# Reading a minibinder interface on ribosomal protein bL17

Our target is large ribosomal subunit protein bL17 from Rhodospirillum rubrum: MRHGMSGRKLNRTSSHRKAMFANMAASLLKHEQIKTTLPKAKDLRPIAEKLITLGKGGTLHDRRQAHAILRDDAVVAKLFAVLGPRYKDRQGGYSRILKAGFRYGDAAPMAVIELVDRDPAAKGLDSGPTAEANDDDSEE

Our starting design is a 63-residue minibinder: SAEKELRETIEYKTRILRRIKDPARFKEVLGLMLLEARVAGSSLMYNELMKAKKAFEERVKNQ

Here is the predicted structure of the unmutated complex.
Amino acid sequence: MRHGMSGRKLNRTSSHRKAMFANMAASLLKHEQIKTTLPKAKDLRPIAEKLITLGKGGTLHDRRQAHAILRDDAVVAKLFAVLGPRYKDRQGGYSRILKAGFRYGDAAPMAVIELVDRDPAAKGLDSGPTAEANDDDSEE
Amino acid sequence: SAEKELRETIEYKTRILRRIKDPARFKEVLGLMLLEARVAGSSLMYNELMKAKKAFEERVKNQ
Repeated sequence: MRHGMSGRKLNRTSSHRKAMFANMAASLLKHEQIKTTLPKAKDLRPIAEKLITLGKGGTLHDRRQAHAILRDDAVVAKLFAVLGPRYKDRQGGYSRILKAGFRYGDAAPMAVIELVDRDPAAKGLDSGPTAEANDDDSEE
Repeated sequence: SAEKELRETIEYKTRILRRIKDPARFKEVLGLMLLEARVAGSSLMYNELMKAKKAFEERVKNQ
């Protein structure tokens, strides 16, 4: 029996979610620290750590897999040139989540997610998306 | 083999560079790829990336 909940409808919803997390992951890897809701930070963390694991591997297969997730050429380039080598000797735990109070209006629980041993100079770098905060709001 | 994977990786990277139209974005991506090539000590990778830079400059000139 293979006709339970429609795969097409789930695929469309999964596509929107994948795009949101691709943008958030790209922003996290680029700026190395972002603010979002606590549930989104918790869901983002395993995606970001998978990406860093791919960056440590460095094979062509890893690069293609990372690009399929991120869809951002500059962030993928940074992942393999900078982030993979940075975490080469660390066995997981490349990021952490810090609770950051509640958003005005809807009182959503907020969090900061950041890379362990992050480069403080990466925050506020221009020429790429800082849209992780804007991205969360674009679906309203 | 290692040589085959290197050449396939070069083609992967140069294909990415060929599709970038914005000069600022091209410079950003190329810079990171050149950094990786320098750390790896791959003069073949570096030289192929520089060929892609020249090709980009010709595309901009012809636009």

The site is a mostly helical stretch of the target, from Leu60 to Pro85. The binder's first helix lies against target Leu60, Arg63, Arg64, His67 and Asp73. Its second helix runs from target Asp72, in a loop, past Ala74, Ala77 and Lys78 to Phe80 and Ala81.

Every structure and effect here is computed, and none is confirmed by experiment. Each round makes one replacement in the reference, the best design so far.

## 1. Glu8→Val

We begin in the binder's first helix with Glu8→Val, which is predicted to diminish binding sharply. Glu8 only grazes target Leu60, yet with valine the model finds no reliable placement for the binder. So slight a contact cannot explain this, though valine's low helix propensity may contribute.

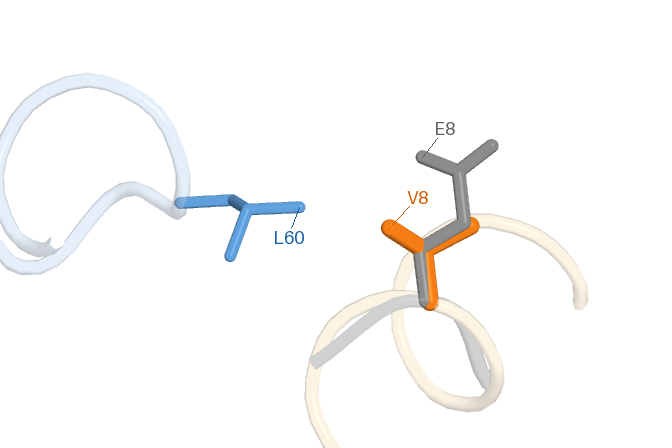
Glu8→Val overlaid on the reference pose near target Leu60, with the old side chain gray, the new one orange and target residues blue. Only one of the repeated predictions is pictured each time, with dashes for its possible hydrogen bonds; the text counts only contacts that most of the models share.

## 2. Leu32→Glu

In the second helix, Leu32→Glu brings a large drop in predicted binding. Leucine rests against target Ala77 and Lys78, while the glutamate variant has no dependable pose. A nearby lysine might seem to invite an acid, but this spot probably needs leucine's nonpolar shape.

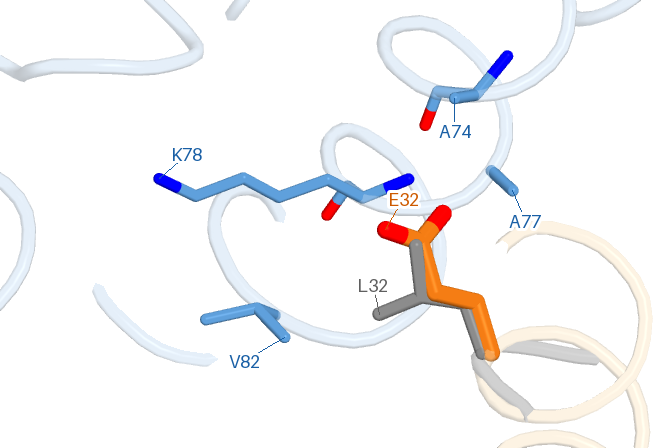
Leu32→Glu overlaid on the reference pose, with target Ala74, Ala77, Lys78 and Val82.

## 3. Glu36→Trp

One turn along, Glu36→Trp is predicted to diminish binding greatly. Glu36 forms a salt bridge with target Arg63 and packs against Phe80 and Ala81. Tryptophan offers more surface but cannot pair charges, and no convincing complex emerges.

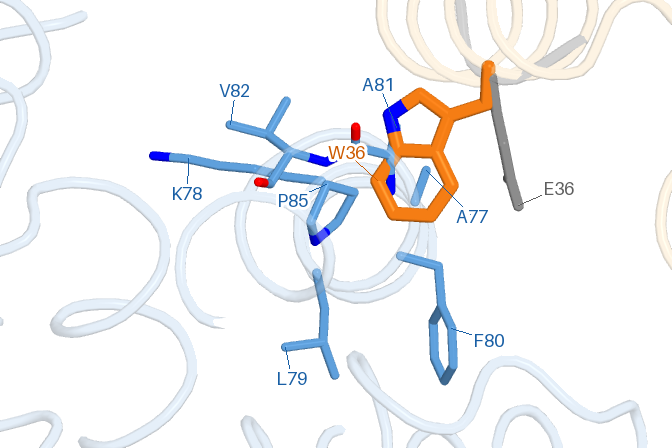
Glu36→Trp overlaid on the reference pose, with target Ala77 through Val82 and Pro85.

## 4. Leu32→Met

Leu32→Met also diminishes predicted binding steeply. Methionine keeps the nonpolar character, yet leucine's packing on target Ala77 and Lys78 gives way to an uncertain pose. We can infer that the branched shape matters as well as the greasiness.

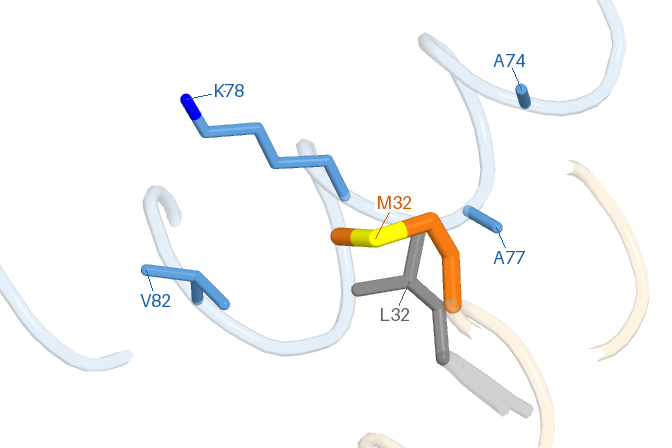
Leu32→Met, with target Ala74, Ala77, Lys78 and Val82.

## 5. Glu36→Asn

With Glu36→Asn, modelled binding falls far below the reference. Asparagine is polar but shorter and neutral, so it cannot reproduce the salt bridge to target Arg63. The binder has no settled position, suggesting that polarity alone is insufficient.

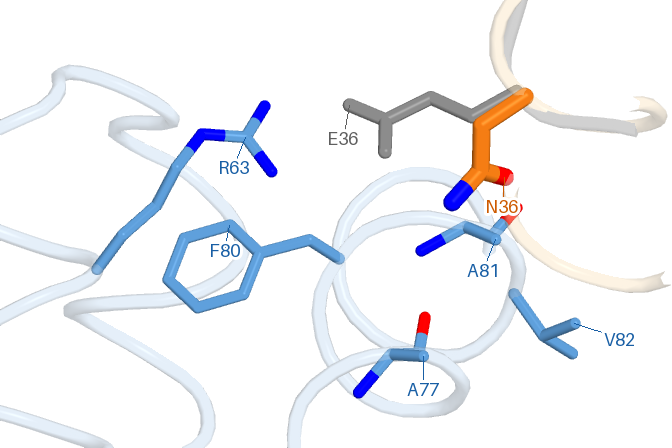
Glu36→Asn overlaid on the reference pose, with target Arg63, Ala77, Phe80, Ala81 and Val82.

## 6. Glu36→Leu

Glu36→Leu is predicted to diminish binding severely. Leucine suits a helix and could in principle cover target Phe80 and Ala81, but the docking becomes unreliable. The missing charge opposite Arg63 is again the likely cause.

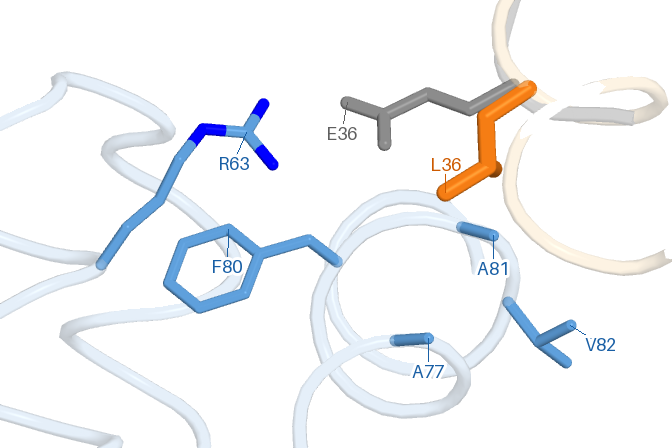
Glu36→Leu overlaid on the reference pose, with target Arg63, Ala77, Phe80, Ala81 and Val82.

## 7. Ile16→Lys

Back in the first helix, Ile16→Lys costs a great deal of predicted binding. Isoleucine packs against target Asp73, and although lysine could pair with that acid, no trustworthy pose results. Binder Arg19 already bridges to Asp73, so compact packing may be worth more here than another positive charge.

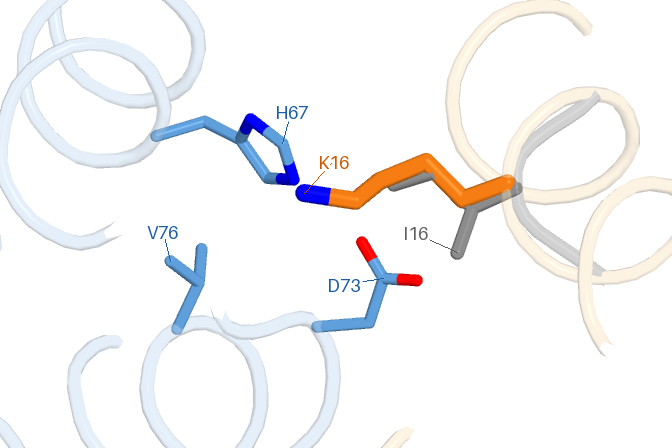
Ile16→Lys overlaid on the reference pose, with target His67, Asp73 and Val76.

## 8. Glu8→Trp

The model expects Glu8→Trp to diminish binding by a wide margin. Like glutamate, tryptophan only brushes target Leu60, and the binder shifts its pose. The large ring apparently disturbs the arrangement without earning useful packing.

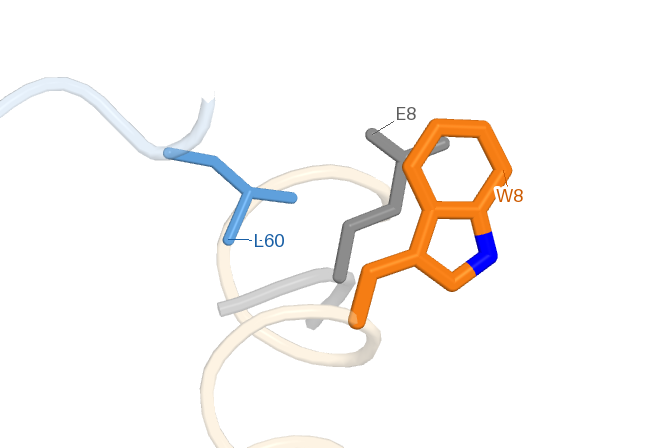
Glu8→Trp beside target Leu60.

## 9. Arg15→Trp

Arg15→Trp leaves predicted binding about the same. It removes a positive charge near target Arg64, but tryptophan finds no lasting contact. Meanwhile, binder Tyr12 loses its packing on Arg63, and binder Arg19 its hydrogen bond to His67. Relief and loss may cancel, and we still have the starting design as our reference.

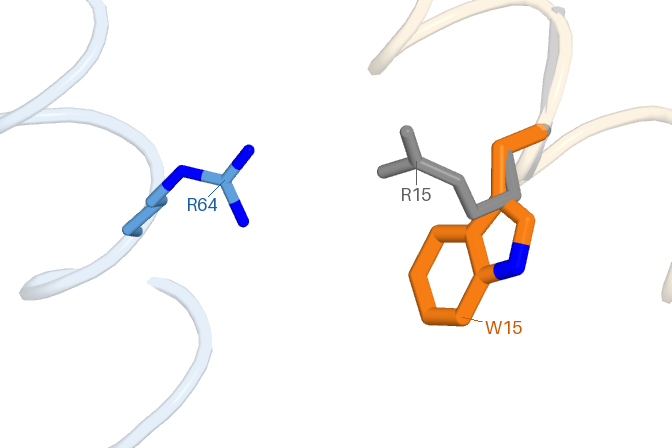
Arg15→Trp beside target Arg64.

## 10. Tyr12→Trp

Tyr12→Trp is predicted to boost binding. Tyrosine lies against target Leu60, Arg63 and Arg64; tryptophan keeps that packing and also reaches His67. Arginine's hydrocarbon stem and flat end both suit an aromatic neighbour, and the broader ring plausibly covers this patch better. We carry Trp12 forward in the new reference.

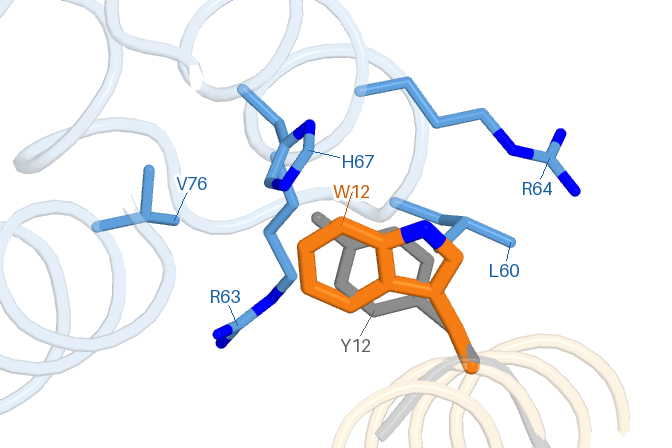
Tyr12→Trp, with target Leu60, Arg63, Arg64, His67 and Val76.

## 11. Glu36→Ile

On this background, Glu36→Ile is predicted to diminish binding drastically. Glutamate's bridge to target Arg63 and its packing on Phe80 and Ala81 give way to an ill-defined complex. Like tryptophan, asparagine and leucine, isoleucine lacks a negative charge, which points to the salt bridge as the common loss.

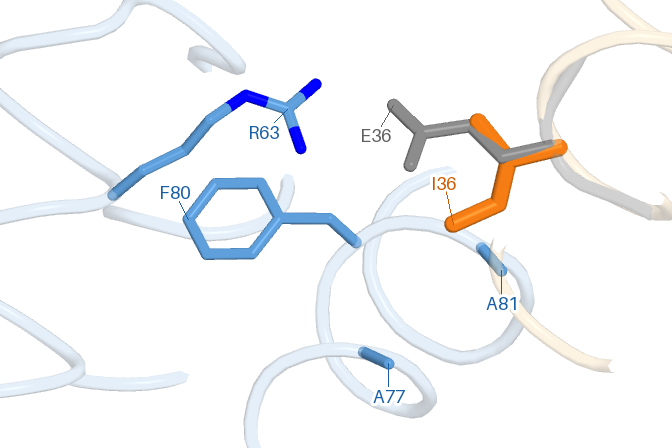
Glu36→Ile overlaid on the reference pose, with target Arg63, Ala77, Phe80 and Ala81.

## 12. Ala40→Arg

Predicted binding holds roughly level with Ala40→Arg, in the second helix. Alanine has no stable contact with the target, whereas arginine brings a like charge near target Arg63. Binder Leu32 also gains packing on Ala74, perhaps offsetting some repulsion. The reference keeps alanine.

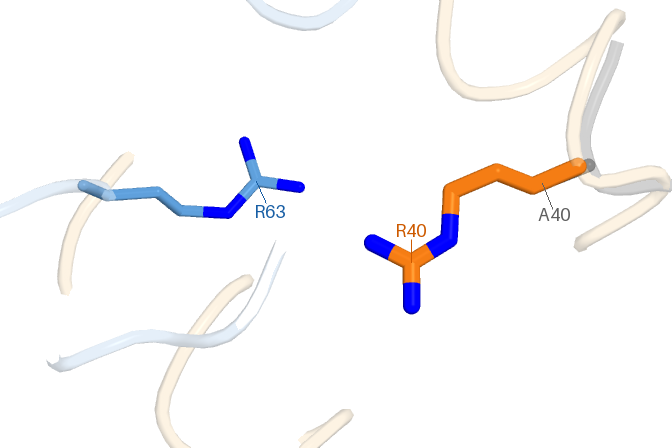
Ala40→Arg beside target Arg63.

## 13. Phe26→Val

Phe26→Val, also in the second helix, is predicted to diminish binding. Neither side chain touches the target consistently, so the contacts offer no explanation. Phenylalanine may support the binder's own fold in a way that the smaller valine cannot.

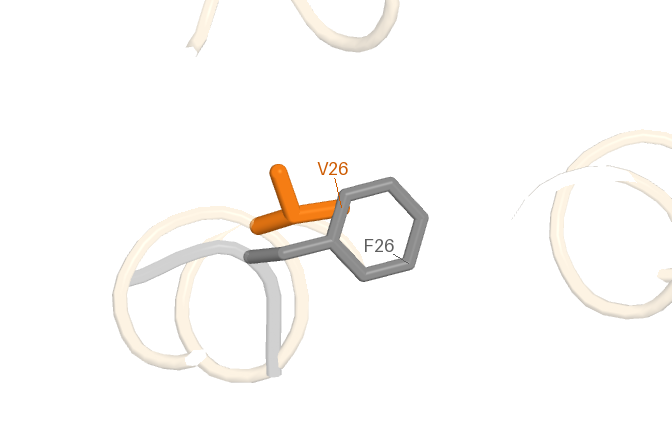
Phe26→Val, with no target residue close enough to draw.

## 14. Glu8→Arg

Glu8→Arg makes little difference to predicted binding, and we retain glutamate. Arginine packs on target Leu60 more fully, but puts a positive charge near Arg64. Recalling valine and tryptophan, we might infer that this position prefers a flexible, helix-friendly, charged side chain of either sign.

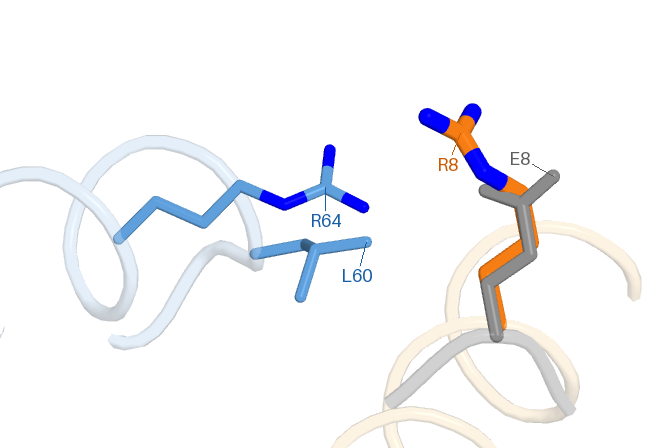
Glu8→Arg, with target Leu60 and Arg64.

## 15. Glu5→His

Near the start of the first helix, Glu5→His diminishes predicted binding. In the reference, glutamate makes a hydrogen bond to the backbone of target Leu60, while histidine holds no steady contact. Losing that tether is a reasonable explanation.

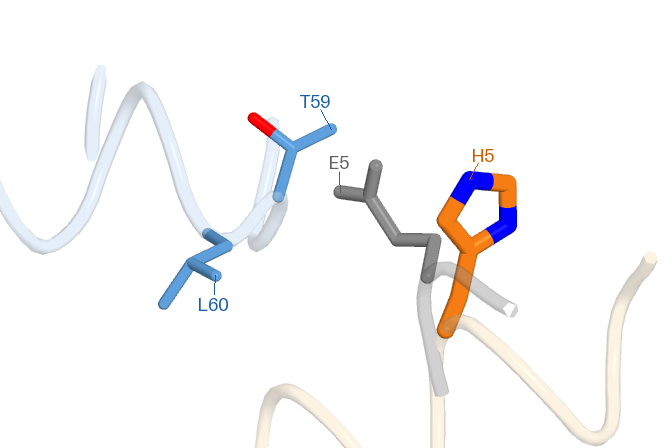
Glu5→His, with target Thr59 and Leu60.

## 16. Lys13→Pro

For Lys13→Pro, the prediction is much weaker binding. The replacement removes a like charge near target Arg63, but the binder can no longer be placed with confidence. Proline lacks the backbone NH that a helix needs, so it probably distorts the first helix right beside Trp12.

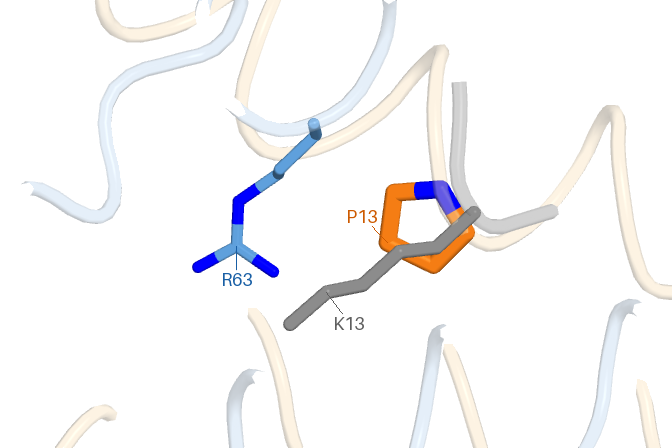
Lys13→Pro overlaid on the reference pose, near target Arg63.

## 17. Lys13→Gln

At the same position, Lys13→Gln is predicted to boost binding. Neutral glutamine just skims target Arg63, removing the like charge while remaining comfortable in a helix. The second helix gains packing too: binder Leu32 on target Ala74, Leu35 on Ala81 and Val39 on Pro85. Less repulsion may let the binder settle more fully, and Gln13 joins the reference.

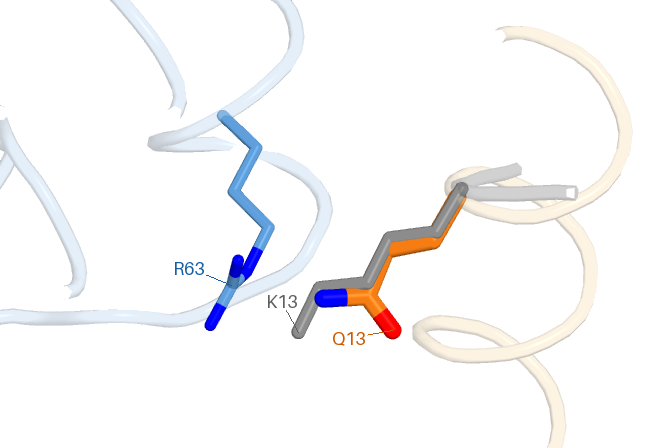
Lys13→Gln beside target Arg63.

## What this target wants

The best design overall carries Tyr12→Trp and Lys13→Gln: SAEKELRETIEWQTRILRRIKDPARFKEVLGLMLLEARVAGSSLMYNELMKAKKAFEERVKNQ

Its modelled interface is confident, and it is predicted to bind better than the starting design.

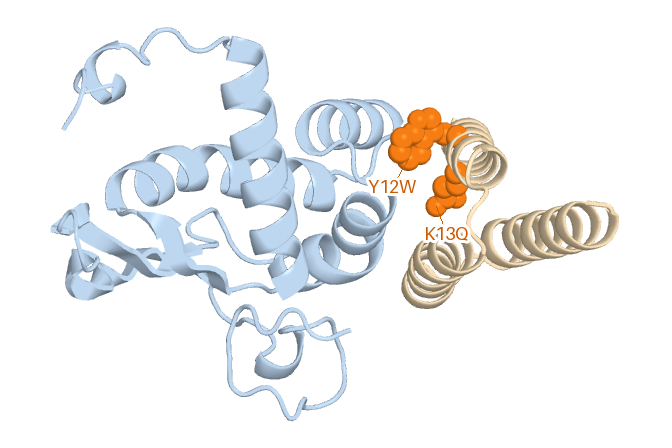
The final complex, with the target pale blue, the binder pale orange and the side chains that differ from the start as orange spheres.

The predictions favor a binder built around target Arg63. That means glutamate at binder position 36 to pair with it, a broad aromatic ring at 12 spanning Leu60 through His67, and a neutral, helix-friendly residue at 13. They also favor branched nonpolar packing, with Ile16 against target Asp73 and Leu32 against Ala74, Ala77 and Lys78. Binder Arg19 and Arg25 form salt bridges to target Asp73 and Asp72, though neither is varied here.

At the margins, the predictions favor keeping Glu5, Phe26 and a flexible charged residue at 8, while positions 15 and 40 tolerate the replacements tried. They argue against removing the acid at 36, putting charge at 16 or 32, exchanging Leu32 even for methionine, placing valine or tryptophan at 8, and interrupting the first helix with proline.